# Mutating an antibody Fv against a phage head-tail joining protein

The target, a phage head-tail joining protein from Roseobacteraceae: MGEALRHFPLENGLTDNSRDVIDLTAVLRVGNAEPSSVGGSTWNSRLAVDKAQAHVSHSAYPELEIKVGDKLRAVERPGEPWFEVLSINDRMQGRLIVELGEA

The starting antibody Fv: VH: EVQLVQSGAEVKKPGSSVKVSCKASGYNFTDRRYSWVRQAPGQGLEWMGVINLKKDKTNYAQKFQGRVTITADESTSTAYMELSSLRSEDTAVYYCARHEPGRPSVFAYWGQGTLVTVSS VL: NFMLTQPHSVSESPGKTVTISCTRSSGSIKISFIQWYQQRPGSAPTTVIYEDDKRPSGVPDRFSGSIDSSSNSASLTISGLKTEDEADYYCQSADSPKGIWVFGGGTKLTVL

Co-folded model of the target and the binder:
């Protein structure tokens, strides 16, 4: 169902020691991404690098303090790819929907 | 330098309680997690519980639920562990350990240990 | 709930390499970080590996940690063994949803 992710809190691109690195299990969906293009991408560039979405039970992880700009690492996938948090929707009954871009 | 200095050894009778102290120095006491870990003679390490001072929350291993209470006094930078209804199998060295800030999985610093002997 | 299983004892000669295993009983070993602690007789534990494979400052690079998904285990490897490495070694992990920490049973390393 879910897979292991590691959450790395950042502030201005640097490690944010005021928040915890958290091991969590979440549903990660990668696909339906826009066609990829050369070069790095950010949300604002709209480059078609792989997009992803993580579904996190906030009730299972009440101490998770996730913010835009943080990183997630999908440690069970080949290459253990990194993802950047692009947006967070937290209106869904203790569930977080986290939009991600490949970093 | 970060130091955790624990209270001295204690001898207790079955049915009594013990309260072990762990005084922190060399850093900000708040915004940290402190765990208690015990080790019976010739045995391995056993996690007992944690206090998260940033969140003002405690959690205990199920084995000790109802017998252990972990508290802290921020004014003296001291964490405490109280274990009640002592039995002879509670004879152990009791350690306090501070978690790494921002890395809750890691016990970064350990106190010197406190021997508690429970005998009739 | 999960357990971490270690061999009770290992031994090896000075200058050689030893590996201490730590096997997780349920769930993937990759779900949470693995730490390794060294405890010399009469002393408190000290960290030799954190977050699977990182060394704290002051720990020699002959100590290394690794994760093997196929055996669902972590390993502590000590190369160039010295007599001062004779100690008990514990692996440790955490269960973030339950807010608990779990130690392995410990391994006595004898350097002969």
């Amino acid at each position: 169902m879910g897979e292991a992710l590691r959450h790395f809190p950042l502030e201005n691109g640097l490690t944010d020691n005021s928040r915890d690195v958290i091991d969590l299990t979440a549903v990660l969906r990668v696909g339906n991404a826009e066609p990829s293009s050369v070069g790095g991408s950010t949300w604002n560039s709209r480059l078609a690098v792989d997009k992803a979405q993580a579904h996190v039970s906030h009730s299972a992880y009440p101490e998770l303090e996730i913010k835009v700009g943080d990183k997630l690492r999908a440690v069970e996938r080949p290459g253990e790819p990194w993802f950047e948090v692009l947006s967070i929707n937290d209106r869904m009954q203790g569930r977080l929907i986290v939009e991600l871009g490949e970093a | 330098e970060v130091q955790l200095v624990q209270s001295g050894a204690e001898v207790k009778k079955p049915g009594s309680s013990v309260k072990v102290s762990c005084k922190a120095s060399g850093y900000n006491f708040t915004d940290r997690r402190y765990s208690w870990v015990r080790q019976a003679p010739g045995q391995g390490l056993e996690w007992m519980g944690v206090i998260n001072l940033k969140k003002d929350k405690t959690n205990y291993a199920q084995k000790f639920q109802g017998r252990v209470t972990i508290t802290a006094d921020e004014s003296t930078s001291t964490a405490y562990m109280e274990l009640s209804s002592l039995r002879s199998e509670d004879t152990a060295v009791y350690y306090c350990a501070r978690h790494e800030p921002g890395r809750p999985s890691v016990f970064a610093y350990w106190g010197q240990g406190t021997l508690v002997t429970v005998s009739s | 709930n999960f357990m971490l299983t270690q061999p009770h004892s290992v031994s090896e000669s000075p200058g050689k390499t030893v590996t201490i295993s730590c096997t997780r009983s349920s769930g993937s070993i990759k779900i949470s970080f693995i730490q390794w602690y060294q405890q010399r007789p009469g002393s408190a534990p000290t960290t030799v590996i954190y977050e699977d494979d990182k060394r704290p400052s002051g720990v020699p690079d002959r100590f290394s940690g690794s994760i093997d998904s196929s055996s669902n285990s972590a390993s502590l490897t000590i190369s160039g063994l010295k007599t001062e490495d004779e100690a008990d070694y514990y692996c440790q992990s955490a269960d973030s949803p339950k807010g608990i920490w779990v130690f392995g049973g410990g391994t006595k390393l004898t350097v002969l």

The site centres on a target loop and strand running from N17 to T25. Next to them lie Y61, P62 and the acidic E63 and E65, along with a patch that includes R6, V75, E76 and E80. Binder residues are marked VH or VL, and numbering is sequential along each chain.

The structures and binding effects described here are plausible, but all are computed and none is measured. Each mutant is made from, and compared with, the working design: the best so far, initially the starting Fv.

## VH G102->S and VL I31->W

Do VH G102->S and VL I31->W leave affinity intact? No, predicted affinity drops sharply.

VH G102, in CDR-H3, forms a backbone-to-backbone hydrogen bond with target V21, while VL I31, in CDR-L1, only grazes target A4, D23, T25 and E76. The mutant cannot be placed reliably on the target. Either larger side chain might crowd the interface, but their effects cannot be separated, and neither is kept.

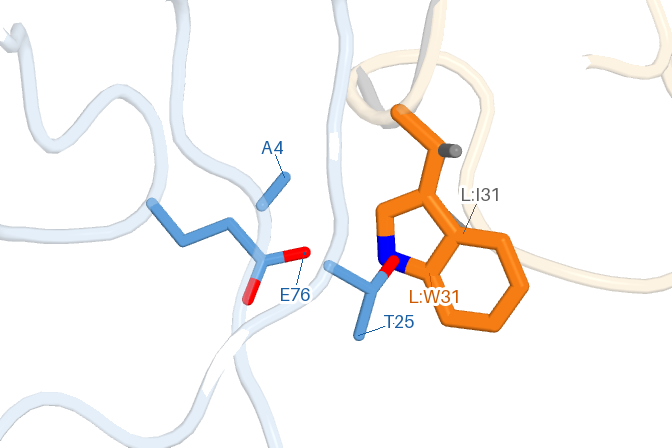
VL I31->W laid onto the earlier pose near target A4, T25 and E76, with the old side chain gray, the new one orange and target residues blue. The close-ups each come from a single predicted structure, whose polar contacts are dashed; the discussion ignores those that don't recur across predictions.

## VH R33->N

Could VH R33->N cost the binder some of its grip? Yes, the modelled grip loosens greatly.

From CDR-H1, the arginine makes salt bridges with target D20 and E63, linking two loops of the site. Asparagine is short and neutral, so it probably cannot do the same, and no convincing complex emerges. The arginine stays.

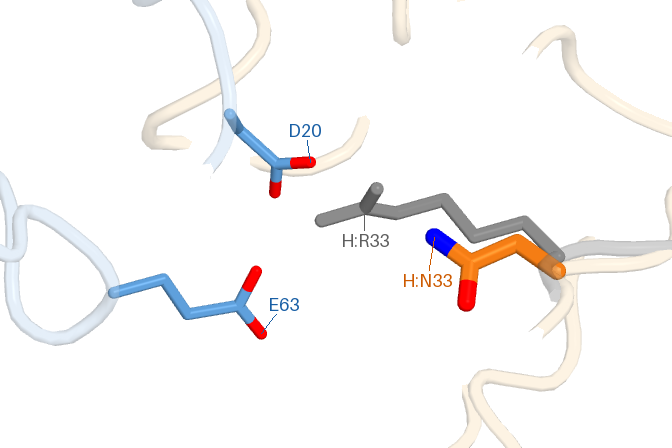
VH R33->N laid onto the earlier pose, with target D20 and E63.

## VH K55->N and VH G102->Q

Is VH K55->N with VH G102->Q a gain, a loss or neutral for binding? A large predicted loss.

VH K55, in CDR-H2, pairs with target E65, and asparagine removes the charge needed for that salt bridge. Glutamine adds bulk where VH G102 meets the backbone of target V21. The mutant's binding mode is uncertain, and either mutation could be responsible. Both are discarded.

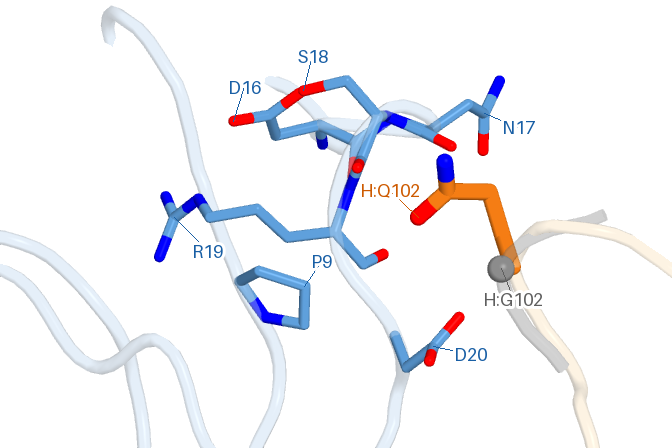
VH G102->Q laid onto the earlier pose, with target P9 and D16 through D20.

## VH D56->G and VL S96->I

Does affinity survive VH D56->G with VL S96->I? No, it is predicted to fall steeply.

VH D56, in CDR-H2, has no lasting contact with the target, whereas VL S96, in CDR-L3, hydrogen-bonds to the backbone of target D23. Isoleucine lacks serine's hydroxyl, and glycine may make CDR-H2 more flexible. With two changes and no dependable structure, both explanations remain guesses. The working design is unchanged.

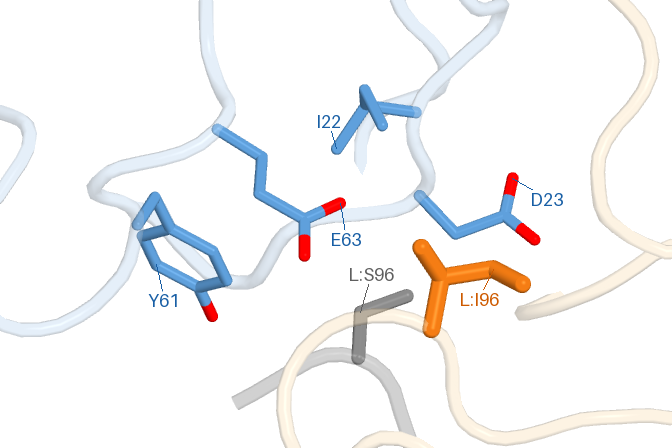
VL S96->I with target I22, D23, Y61 and E63.

## VH P104->A

Could VH P104->A weaken the binder's hold? Yes, the computed hold is far weaker.

This CDR-H3 proline rests against target D20, and with alanine the Fv finds no well-defined position. The proline ring plausibly supplies both a close fit and a restraint on the loop's shape, so it is retained.

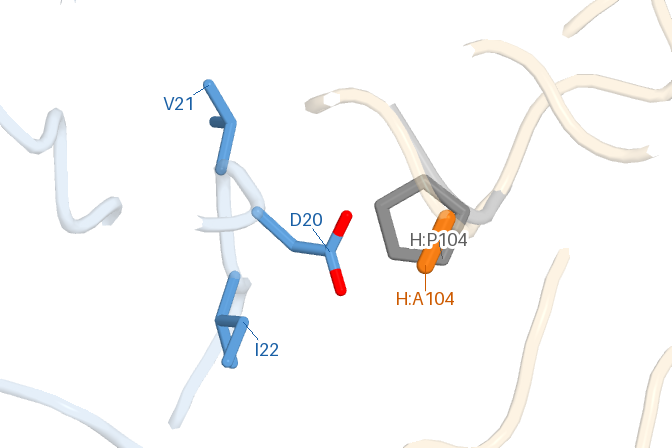
VH P104->A with target D20, V21 and I22.

## VH K57->R

Is VH K57->R a gain, a loss or neutral? A predicted gain in binding.

The CDR-H2 lysine makes no persistent contact, but arginine lies against target P62 and forms a salt bridge with target E63. The charge is unchanged, so arginine's longer reach and broad, flat tip probably matter. Elsewhere, VL S28 gains a hydrogen bond to target E76, while VL S32 and VL F33 lose their packing against target D23 and V21, respectively. This mutant becomes the working design.

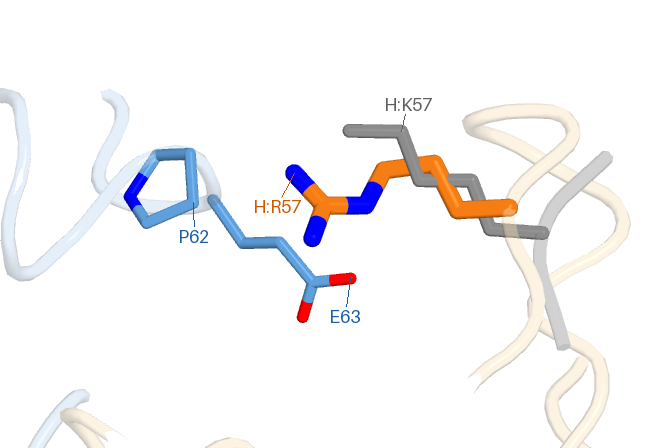
VH K57->R with target P62 and E63.

## VL F33->Y

Does VL F33->Y leave affinity intact? No, expected affinity drops a long way.

The CDR-L1 phenylalanine sits against target R6 and D23 and has a backbone hydrogen bond to the latter. Tyrosine adds only a hydroxyl, yet no reliable complex results. The ring's tip may have no room for that group, or no partner to repay its burial. Phenylalanine stays.

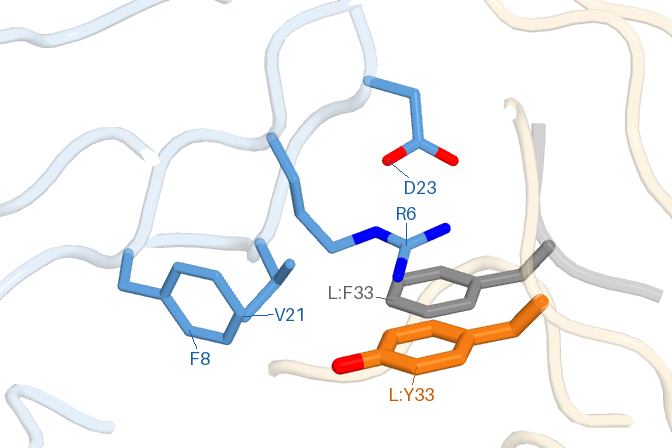
VL F33->Y with target R6, F8, V21 and D23.

## VH R33->P

Could VH R33->P cost some grip? Yes, a great deal, by prediction.

Proline cannot replace the salt bridges to target D20 and E63, and it may also distort CDR-H1. As with asparagine, the bound arrangement is unresolved. Both replacements remove a long, positive side chain, which is the likely common cause. The mutation is dropped.

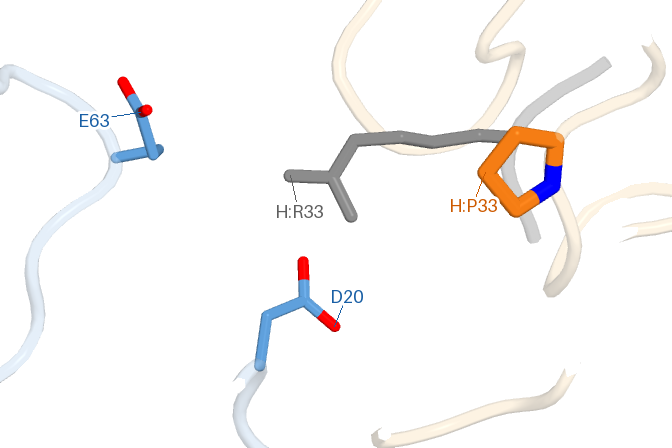
VH R33->P with target D20 and E63.

## VH G102->R

Does VH G102->R count as a gain, a loss or neutral? A loss in predicted binding.

Arginine preserves glycine's backbone bond with target V21, and it both touches and hydrogen-bonds to target N17. VL K30 gains a backbone hydrogen bond to target R6, while VL S28 loses its bond to target E76. These contacts do not readily explain the loss; fitting a side chain here may strain the loop. Glycine is kept.

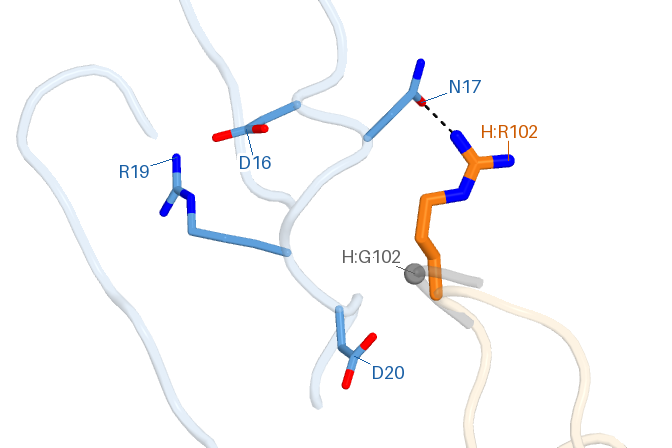
VH G102->R with target D16, N17, R19 and D20.

## VH G102->Y

Is affinity preserved after VH G102->Y? No, computed affinity falls heavily.

Glycine lets CDR-H3 approach target V21 backbone to backbone, whereas tyrosine yields no trustworthy placement. A rigid ring may be harder to accommodate than flexible arginine. The working design stands.

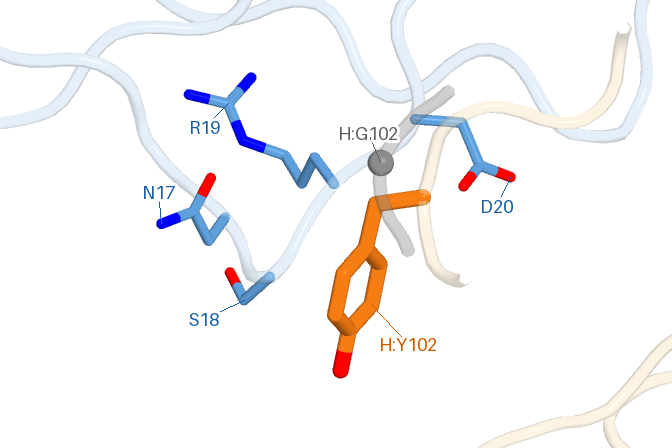
VH G102->Y with target N17, S18, R19 and D20.

## VL G99->L

Could VL G99->L loosen the binder's grip? No, the predicted grip tightens greatly.

This CDR-L3 glycine has no stable contact, but leucine settles against target E63, presumably along the nonpolar stem of the glutamate. VH R57 now leans on E63 as well, VL K30 gains a backbone hydrogen bond to target R6, and VL S32 again meets target D23. Leucine may fill a gap and steady the wider interface. It joins VH R57 in the working design.

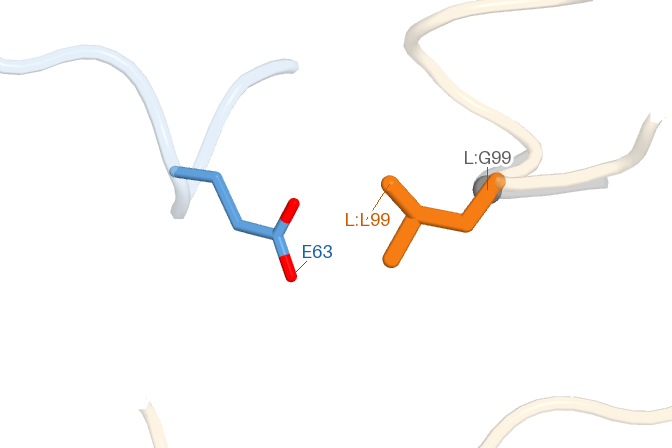
VL G99->L with target E63.

## VH P104->Y

Is VH P104->Y a gain, a loss or neutral? A large loss in modelled binding.

Tyrosine keeps proline's contact with target D20 and also reaches target I22, while VL K30 loses its backbone bond to target R6. Since both small alanine and large tyrosine fare badly, proline's control of the backbone probably matters more than added surface. Proline remains.

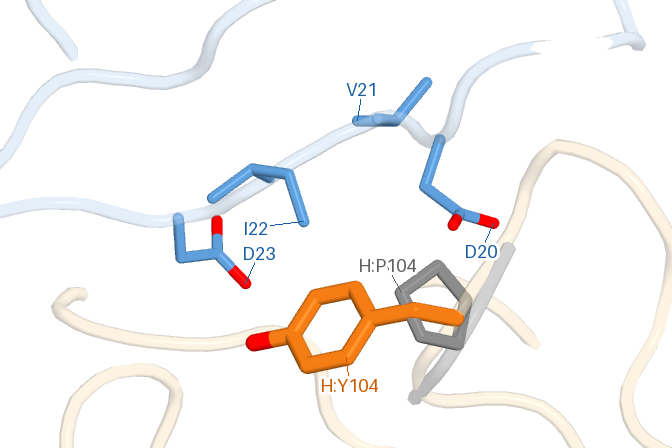
VH P104->Y with target D20, V21, I22 and D23.

## VL I31->S

Does VL I31->S leave affinity intact? Yes, predicted affinity is about the same.

Either residue only brushes target A4 and D23. Around target D23, VL S32 trades packing for a hydrogen bond, VL F33 loses its backbone bond, and VL S96 gains packing while giving up that with target Y61. These shifts appear to balance, suggesting that isoleucine contributes little. With no clear gain, the mutation is not carried forward.

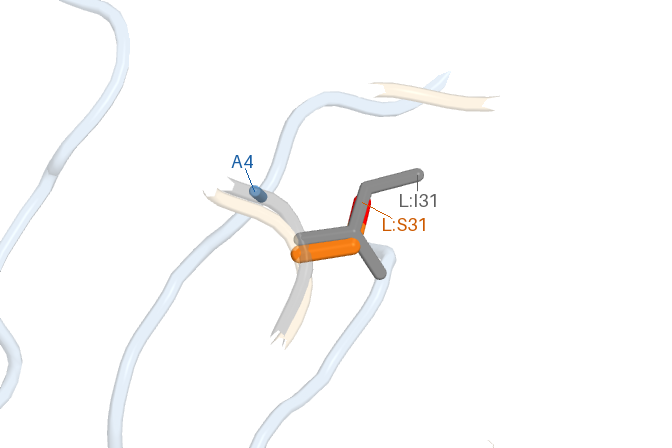
VL I31->S with target A4.

## VH E100->K and VH A108->L

Could VH E100->K with VH A108->L cost some grip? No, the grip is predicted to tighten.

Neither CDR-H3 position touches the target consistently, before or after. VL S96 gains packing against target D23 and VL F33 loses its backbone bond to it, which hardly explains the gain. Lysine may suit the acidic site from a distance, and leucine may support the loop, but neither can be credited alone. Both enter the working design.

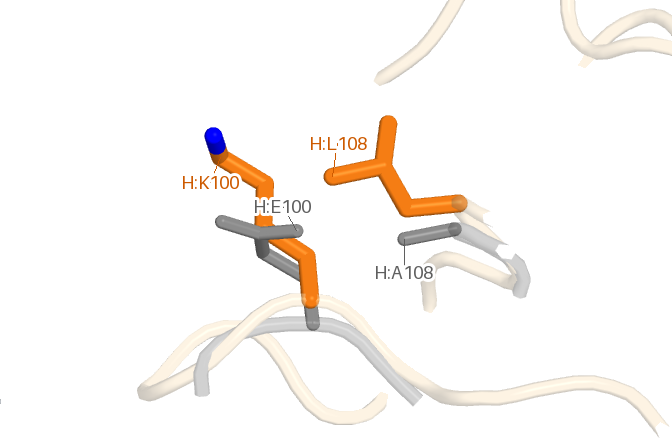
VH E100->K and VH A108->L, with no target residue near enough to be drawn.

## VH G102->V

Is VH G102->V a gain, a loss or neutral? A large predicted loss.

The backbone bond with target V21 survives and valine presses against target N17 and R19, while VL S32 loses its packing with target D23. As with arginine, new contacts accompany a poorer result. The loop may need a conformation or a close approach that glycine permits and branched valine resists. The mutation is not kept.

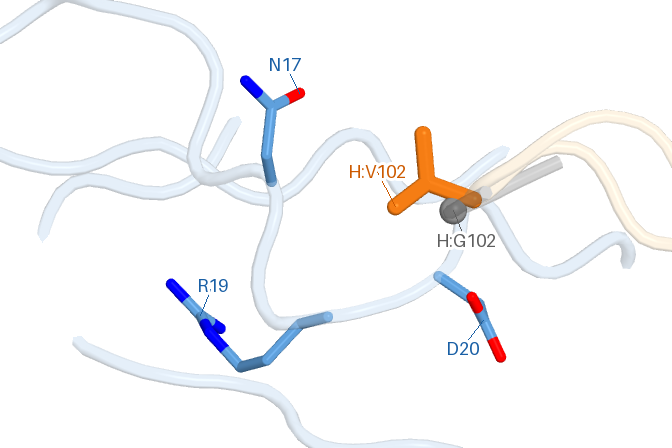
VH G102->V with target N17, R19 and D20.

## The final design and what the target wants

The best design carries VH K57->R, VH E100->K, VH A108->L and VL G99->L, and is predicted to bind far better than the start.

Its sequence: VH: EVQLVQSGAEVKKPGSSVKVSCKASGYNFTDRRYSWVRQAPGQGLEWMGVINLKKDRTNYAQKFQGRVTITADESTSTAYMELSSLRSEDTAVYYCARHKPGRPSVFLYWGQGTLVTVSS VL: NFMLTQPHSVSESPGKTVTISCTRSSGSIKISFIQWYQQRPGSAPTTVIYEDDKRPSGVPDRFSGSIDSSSNSASLTISGLKTEDEADYYCQSADSPKLIWVFGGGTKLTVL

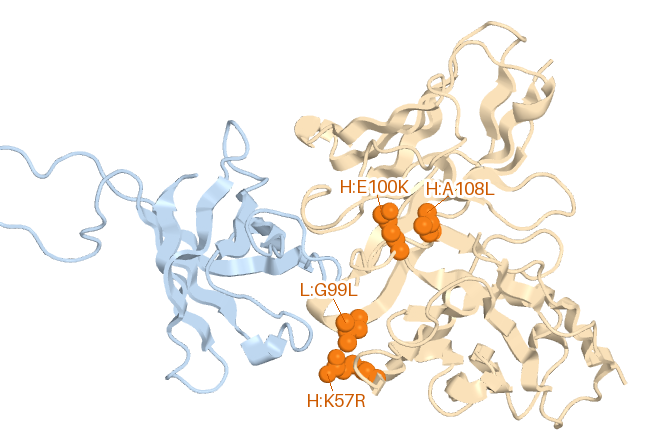
The final complex, with the target pale blue, the binder pale orange and side chains that differ from the start as orange spheres.

The predictions favor long, positive side chains facing the target's acidic loops: VH R33 for target D20 and E63, and VH R57 for E63, which also welcomes nonpolar packing from leucine at VL 99. The modelled interface also pairs VH K55 with target E65 and VL K30 with target E80, and bonds VL S96 to the backbone of target D23, though no mutant isolates those contributions. VH K100 and VH L108 are favored as a pair despite having no steady contact.

Along target D20 to D23 and beside R6, shape appears decisive. The predictions favor glycine at VH 102, proline at VH 104 and phenylalanine over tyrosine at VL 33, while the peripheral VL 31 accepts isoleucine or serine. They argue against removing the charge of VH R33, and against replacing the glycine or proline at those CDR-H3 positions, even when the replacement touches more of the target.